Antibody Fv variants against an archaeal molybdopterin synthase sulfur carrier subunit

The target was the molybdopterin synthase sulfur carrier subunit from Archaea, possibly a single domain of it: MPECVYQAAPPAQAMTSITVHVLAFGPAAERLGGRHHTKDVQQGTTAGALAVSLGLEDWLSMGMALAINGERVERDTVLGDGVELALLPPVSGG

The starting Fv, with heavy (H:) and light (L:) chains each numbered sequentially, was: VH: QVQLVQSGAEVKKPGASVKVSCKASGYTFTDDFIHWVRQAPGQGLEWMGYIDPEDGRTKYNEKFRGKATMTSDTSASTAYMELSSLRSDDTAVYYCARNGDDAFGWGYWGQGTTVTVSS VL: DIVMTQSPSTLSASVGDRVTITCKASQDILSNLAWYQQKPGKAPKLLISDASKRASGVPSRFSGSGSGTEFTLTISSLQPDDFATYFCQQNYDGSRTFGQGTKLEIK

The two are predicted to dock like this:
């Protein structure tokens, strides 16, 4: 079976990259300068690690919630390619 | 296709004001922020602030607080930036920009509006 | 604010050269860096996001690398169309600061 010969080798980013859509709410949107963002991360990256990579580690410690495709998740949840990660900062009661 | 189309060039005297427009098309205008960027002649880019068209909320770079006022008209899918009390060092090209759909960066830019302030 | 410092300020090079532009951040920004190309009289164009991801339609001769505080943009074989000014921008925090720019002159 001849294989495709175009597989010359991926470069230094040889680790598999996935695309995550980030949806930021409230103060997170203000911090990130928008509601809708697209972020490429290494396969195996967790929801919490992506938030940390955006500079939001303190926000996680203060109770920012994470959701994937509308469902709440823990910070150690591994991200899948093409998922929507929502950043839900805590809200004060009115 | 997403487009940001800005109003034409302006020539103003010191002390006047100017209102630059940025008309969006090809997406739902209230879905994301519009950023404004200044570029003085021969100089680099400076982020001025943004407006969220959904609720009119703004954030300004401290340098431009009191100088710039950002507003939007959702029925016209248009963002505005007004500069007050113009001085000669307000002479610049002003851009609007939006996040790109497939990047973590600003993939959509208006063509720029040149504001010239001279006596 | 996170200060972004580019070097060199001006770079002269010939068609076919490999060129490298450096951007340094005043603090760790992980990989939260974008590169823009701006030709005279035109709006900036996004080239690279996330330090190394080429935006759609950007030729493969453009590549980005780096993380933390030091980043590079490389053009592997300079073309006449690459005469422009290049800017880095951090998108790690809400200040979204740009580097001062690098003017690439083709000679």

All structures and binding effects here were computed rather than measured, and they may be mistaken.

The first mutant, H:F33W, had far weaker predicted binding than the starting baseline. In CDR-H1, H:Phe33 had rested against target Ala29, Glu30, Gly33 and Gly34, where a helix runs into a loop. With tryptophan, the complex could not be modelled reliably. Glycines let a ring lie close to the backbone, so the site may have had no room for a larger one.

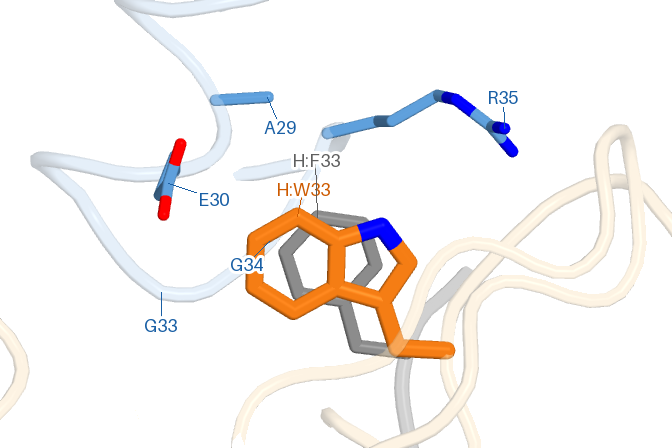
H:F33W beside target Ala29, Glu30, Gly33 and Gly34, with the old side chain gray, the new one orange and target residues blue. Only one of the repeated predictions is pictured each time, with dashes for its possible hydrogen bonds; some don't hold up in repeat predictions, and the text doesn't count them.

With H:F33K/L:R96L, predicted affinity fell steeply. The replacements removed the same phenyl ring along with a CDR-L3 arginine that had lain against target Leu32 and hydrogen-bonded to its backbone. No dependable binding geometry emerged. Lysine lacks a flat face and a leucine side chain cannot donate a hydrogen bond, so either could have been responsible.

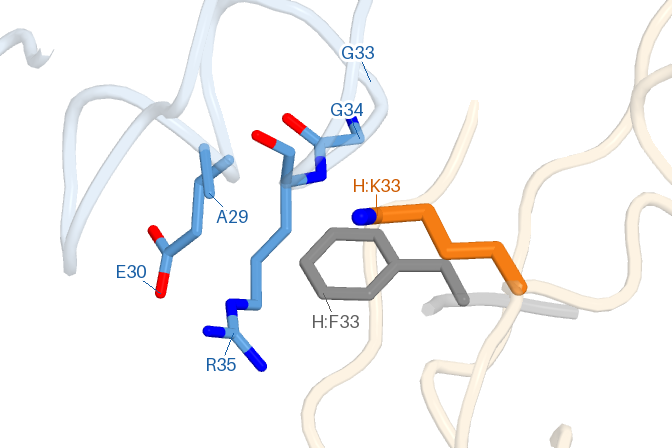
H:F33K with target Ala29, Glu30, Gly33 and Gly34.

H:H35A/H:N99L was predicted to weaken binding. H:His35 in CDR-H1 had hydrogen-bonded to the backbone of target Gly33, and H:Asn99 in CDR-H3 to target His37 and the His36 backbone. The alanine kept no lasting contact, and the leucine only grazed this stretch. H:Asp32 also lost its close fit against target His36, as did L:Arg96 against target Leu32. The exposed backbone here seemed to need polar partners, although the replacements were not tested separately.

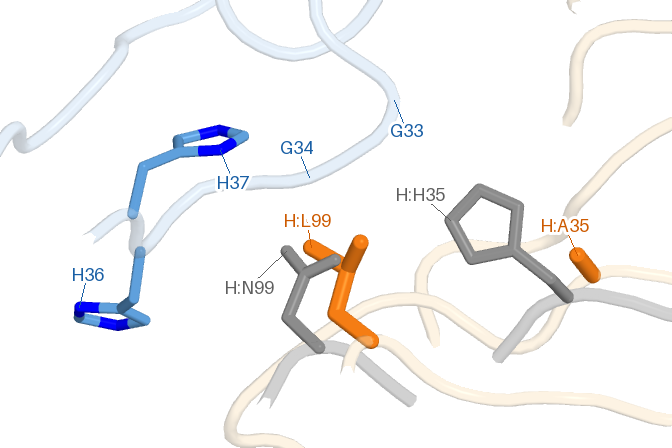
H:H35A/H:N99L near target Gly33, Gly34, His36 and His37.

L:D50I underperformed the baseline in silico. In CDR-L2, L:Asp50 had formed a salt bridge with target Lys39, whereas isoleucine merely brushed target Ser53. The Fv shifted: H:Tyr50 and H:Lys59 picked up target Glu30, while backbone hydrogen bonds from H:Thr30 and H:Asp31 to the target Arg35–His36 segment disappeared. The salt bridge probably helped hold the whole Fv in register.

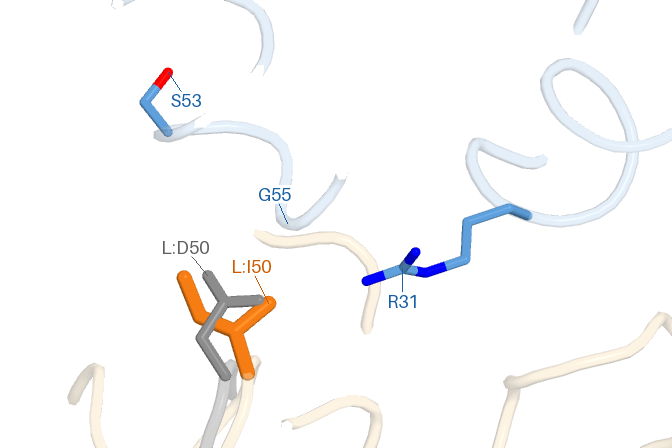
L:D50I with target Arg31, Ser53 and Gly55, the old binder overlaid on the new pose.

Arginine at that position, L:D50R, was predicted to be severely damaging. The bridge to target Lys39 gave way to faint contact with target Val52 and Ser53. The Fv again moved, and H:Asp31 and H:Asp32 lost part of their hold on target Gly34 through His36. Placing a positive charge near the lysine plausibly added repulsion to the cost of the missing bridge.

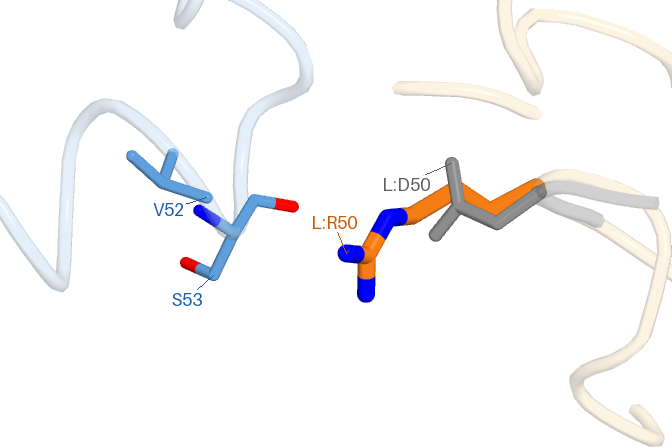
L:D50R with target Val52 and Ser53, the old binder overlaid on the new pose.

For L:L30Y, predicted affinity rose, and this mutant became the baseline. Both leucine and tyrosine at this CDR-L1 position sat against target Ser53, and elsewhere L:Arg96 lost its close fit with target Leu32. The broader ring may have covered the helix end better, but the contacts gave no clear explanation.

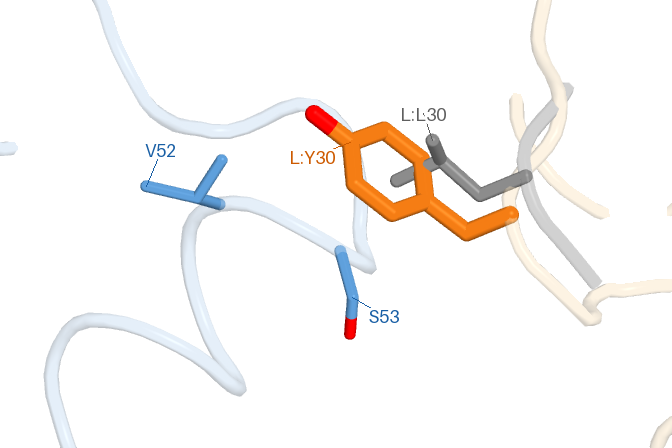
L:L30Y next to target Val52 and Ser53.

Predicted binding was weaker when L:R54L was added to the new baseline. Neither side chain at this CDR-L2 position made lasting contact with the target, though the hydrogen bond from L:Arg96 to the target Leu32 backbone vanished. The effect was presumably indirect, and its cause remained unclear.

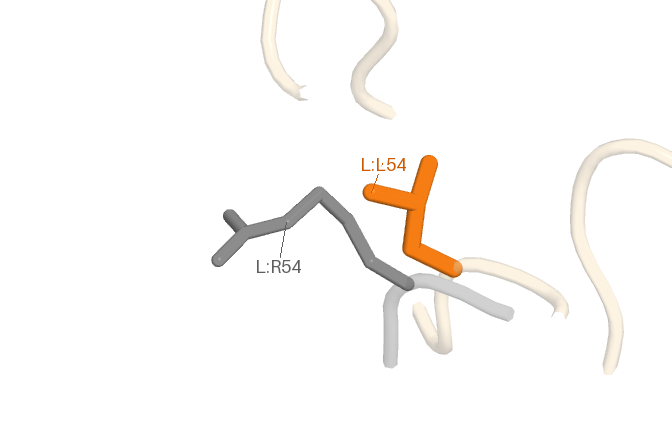
L:R54L, with no target residue near enough to be drawn.

H:R57Q in CDR-H2 lowered predicted affinity sharply. The arginine had lain along target Glu30 and formed a salt bridge with it, while glutamine hardly reached it. L:Arg96 also moved its hydrogen bond from the backbone of target Leu32 to that of Glu30. A shorter, neutral amide was apparently a poor substitute for a positive charge facing this acidic helix residue.

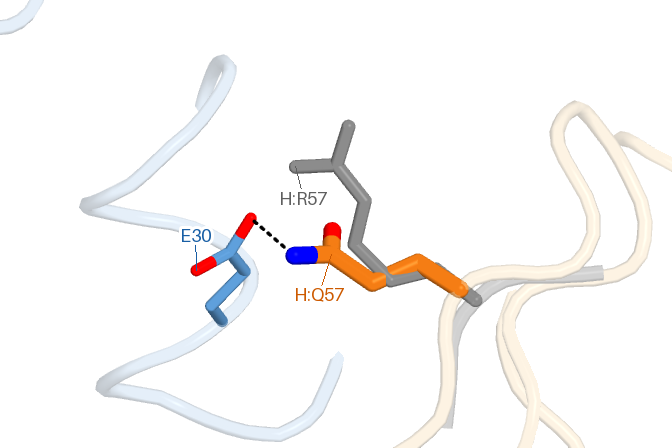
H:R57Q opposite target Glu30.

The double mutant H:D55Y/L:N32L outperformed the baseline in silico, and both replacements were carried forward. In CDR-H2, H:Asp55 had made no persistent contact, and tyrosine only skimmed target Arg35. In CDR-L1, L:Asn32 had hydrogen-bonded to target Lys39 and the Ser53 backbone, whereas leucine settled against target Leu54. L:Ser31 took up a hydrogen bond to target Lys39, and L:Tyr92 lost contact with target Gly55. The nonpolar pairing of leucines was a plausible source of the gain, but neither replacement was tested alone.

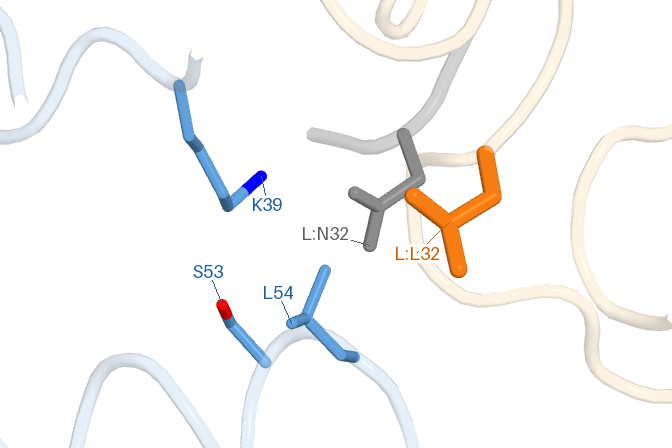
L:N32L among target Lys39, Ser53 and Leu54.

H:D32E was predicted to be damaging. In CDR-H1, H:Asp32 had fitted against target Gly34 and Arg35 and hydrogen-bonded to the backbone of Arg35 and His36. Glutamate retained only marginal contact there. At the target Arg31 backbone, a hydrogen bond from L:Gly94 was exchanged for one from L:Arg96. Since the charge was unchanged, the extra methylene probably carried the carboxylate out of position.

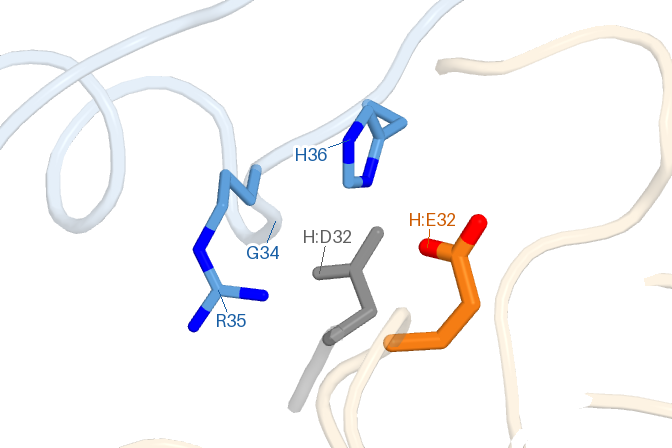
H:D32E alongside target Gly34, Arg35 and His36.

H:F33W/L:S31L gave much weaker predicted binding. In the baseline, H:Phe33 still covered the target's helix-to-loop junction and L:Ser31 hydrogen-bonded to target Lys39, but the mutant could not be placed on the target with confidence. Tryptophan alone had done the same earlier, so it was probably sufficient, and the effect of L:S31L remained unknown.

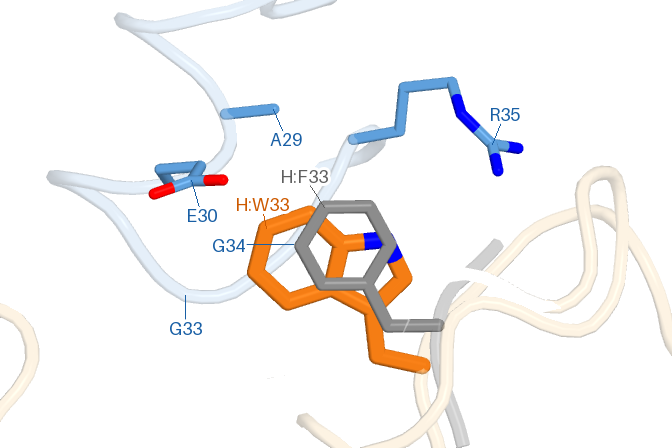
H:F33W near target Ala29, Glu30, Gly33 and Gly34.

L:G94P in CDR-L3 was predicted to be tolerated, with essentially no change, and the baseline kept its glycine. A main-chain hydrogen bond with target Arg31 was replaced by contact between the proline and the same residue. Proline has no backbone NH to donate, and its added surface may have roughly offset the lost bond.

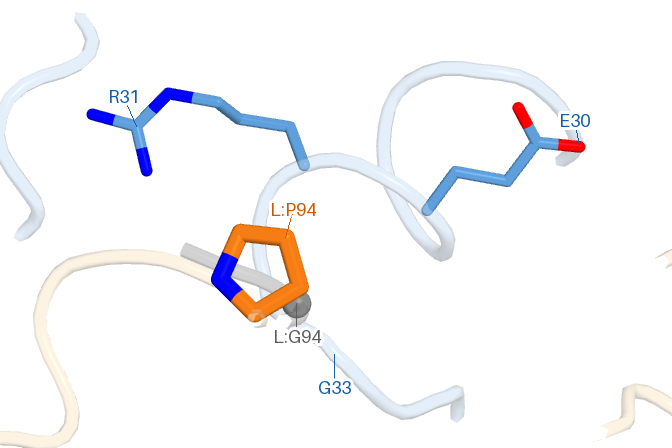
L:G94P with target Glu30, Arg31 and Gly33.

Predicted affinity fell with H:F104I. In CDR-H3, H:Phe104 had touched target Leu32, His37, Lys39 and Leu54, of which isoleucine kept only His37. H:Tyr50 gained contact with target Glu30 and L:Arg96 changed backbone partners, while L:Ser31 and L:Gly94 lost their hydrogen bonds to the target. The smaller, branched side chain seemed to give up the ring's reach without offering another interaction in return.

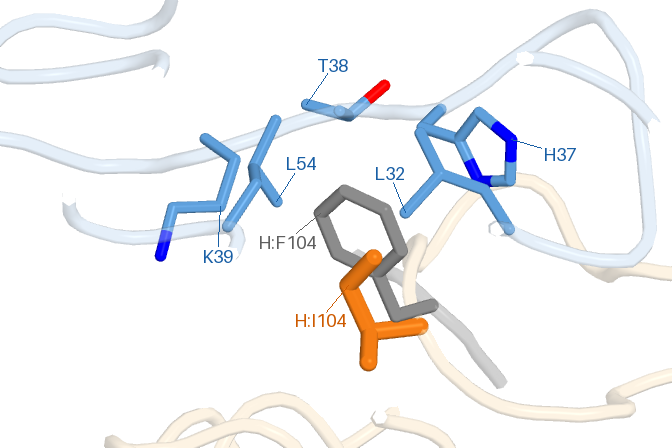
H:F104I among target Leu32, His37, Lys39 and Leu54.

Aspartate at the same position, H:F104D, was predicted to strengthen binding and joined the baseline. It gave up the ring's contacts with target Leu32 and Leu54 but stayed against His37 and Lys39, adding a hydrogen bond to the former and a salt bridge to the latter. L:Ser31 lost its bond to that lysine. Taken with the isoleucine result, this suggested that losing nonpolar contact here paid off when the new side chain complemented the histidine and lysine.

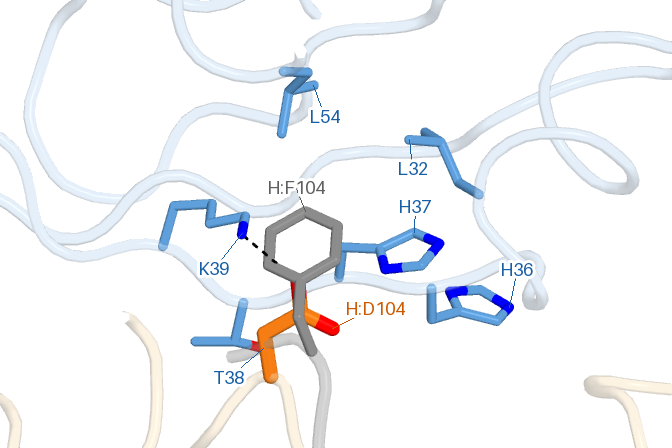
H:F104D among target Leu32, His37, Lys39 and Leu54.

L:D50W underperformed that baseline in silico by a wide margin. Tryptophan lay against target Lys39 and Leu54, but the aspartate's salt bridge to Lys39 was gone. As with isoleucine and arginine, the missing negative charge was the likely cause, and neither the added surface nor the presence of H:Asp104 appeared to compensate.

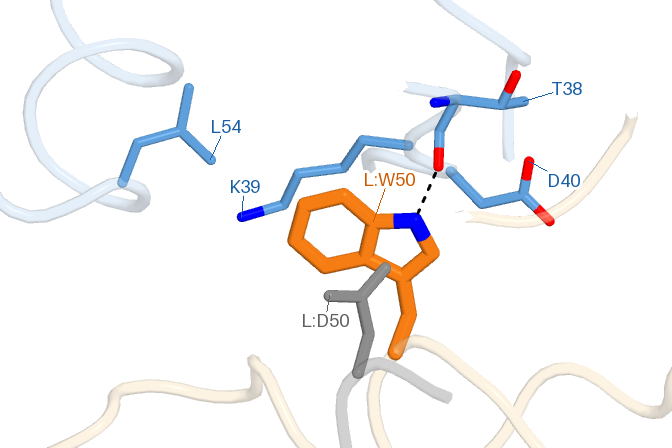
L:D50W beside target Thr38, Lys39, Asp40 and Leu54.

The best design overall carried H:D55Y/H:F104D/L:L30Y/L:N32L. Its predicted binding was far stronger than that of the starting Fv, and its interface was modelled with confidence. Its sequence was: VH: QVQLVQSGAEVKKPGASVKVSCKASGYTFTDDFIHWVRQAPGQGLEWMGYIDPEYGRTKYNEKFRGKATMTSDTSASTAYMELSSLRSDDTAVYYCARNGDDADGWGYWGQGTTVTVSS VL: DIVMTQSPSTLSASVGDRVTITCKASQDIYSLLAWYQQKPGKAPKLLISDASKRASGVPSRFSGSGSGTEFTLTISSLQPDDFATYFCQQNYDGSRTFGQGTKLEIK

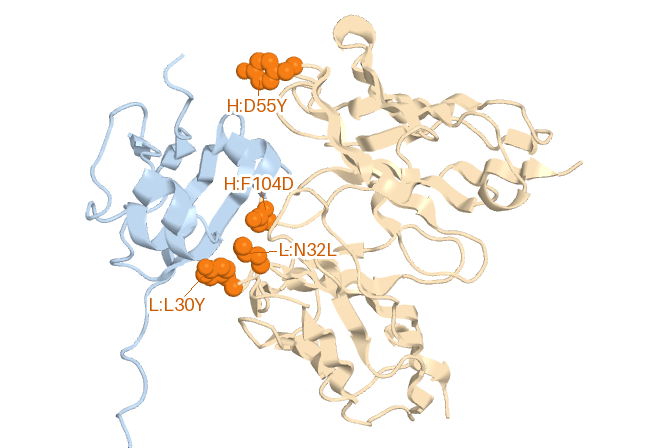
The whole final complex, with the target pale blue, the binder pale orange and the side chains that differ from the start as orange spheres.

The predictions favored a close fit to the target segment from Ala29 to His37. That meant phenylalanine at H:33 over the glycine loop, a short aspartate at H:32 for the backbone, and the polar pair H:His35 and H:Asn99, which were tested only together. They also favored complementary charges on either side, with H:Arg57 facing target Glu30, and both L:Asp50 and H:Asp104 facing target Lys39. The final model also linked H:Asp52 to target Arg35, L:Lys53 to target Asp40 and L:Arg96 to the target Leu32 backbone, although no mutant isolated their contributions.

Near target Ser53 through Gly55, the predictions preferred tyrosine at L:30 and leucine at L:32, the latter assessed only alongside H:Tyr55, while L:94 accepted glycine or proline. They argued against enlarging H:Phe33, lengthening H:Asp32, stripping the polar groups from H:35 and H:99 together, or removing the charge at H:57 or L:50. Isoleucine at H:104 was also disfavored, as was leucine at L:54, even though that position had no steady contact with the target.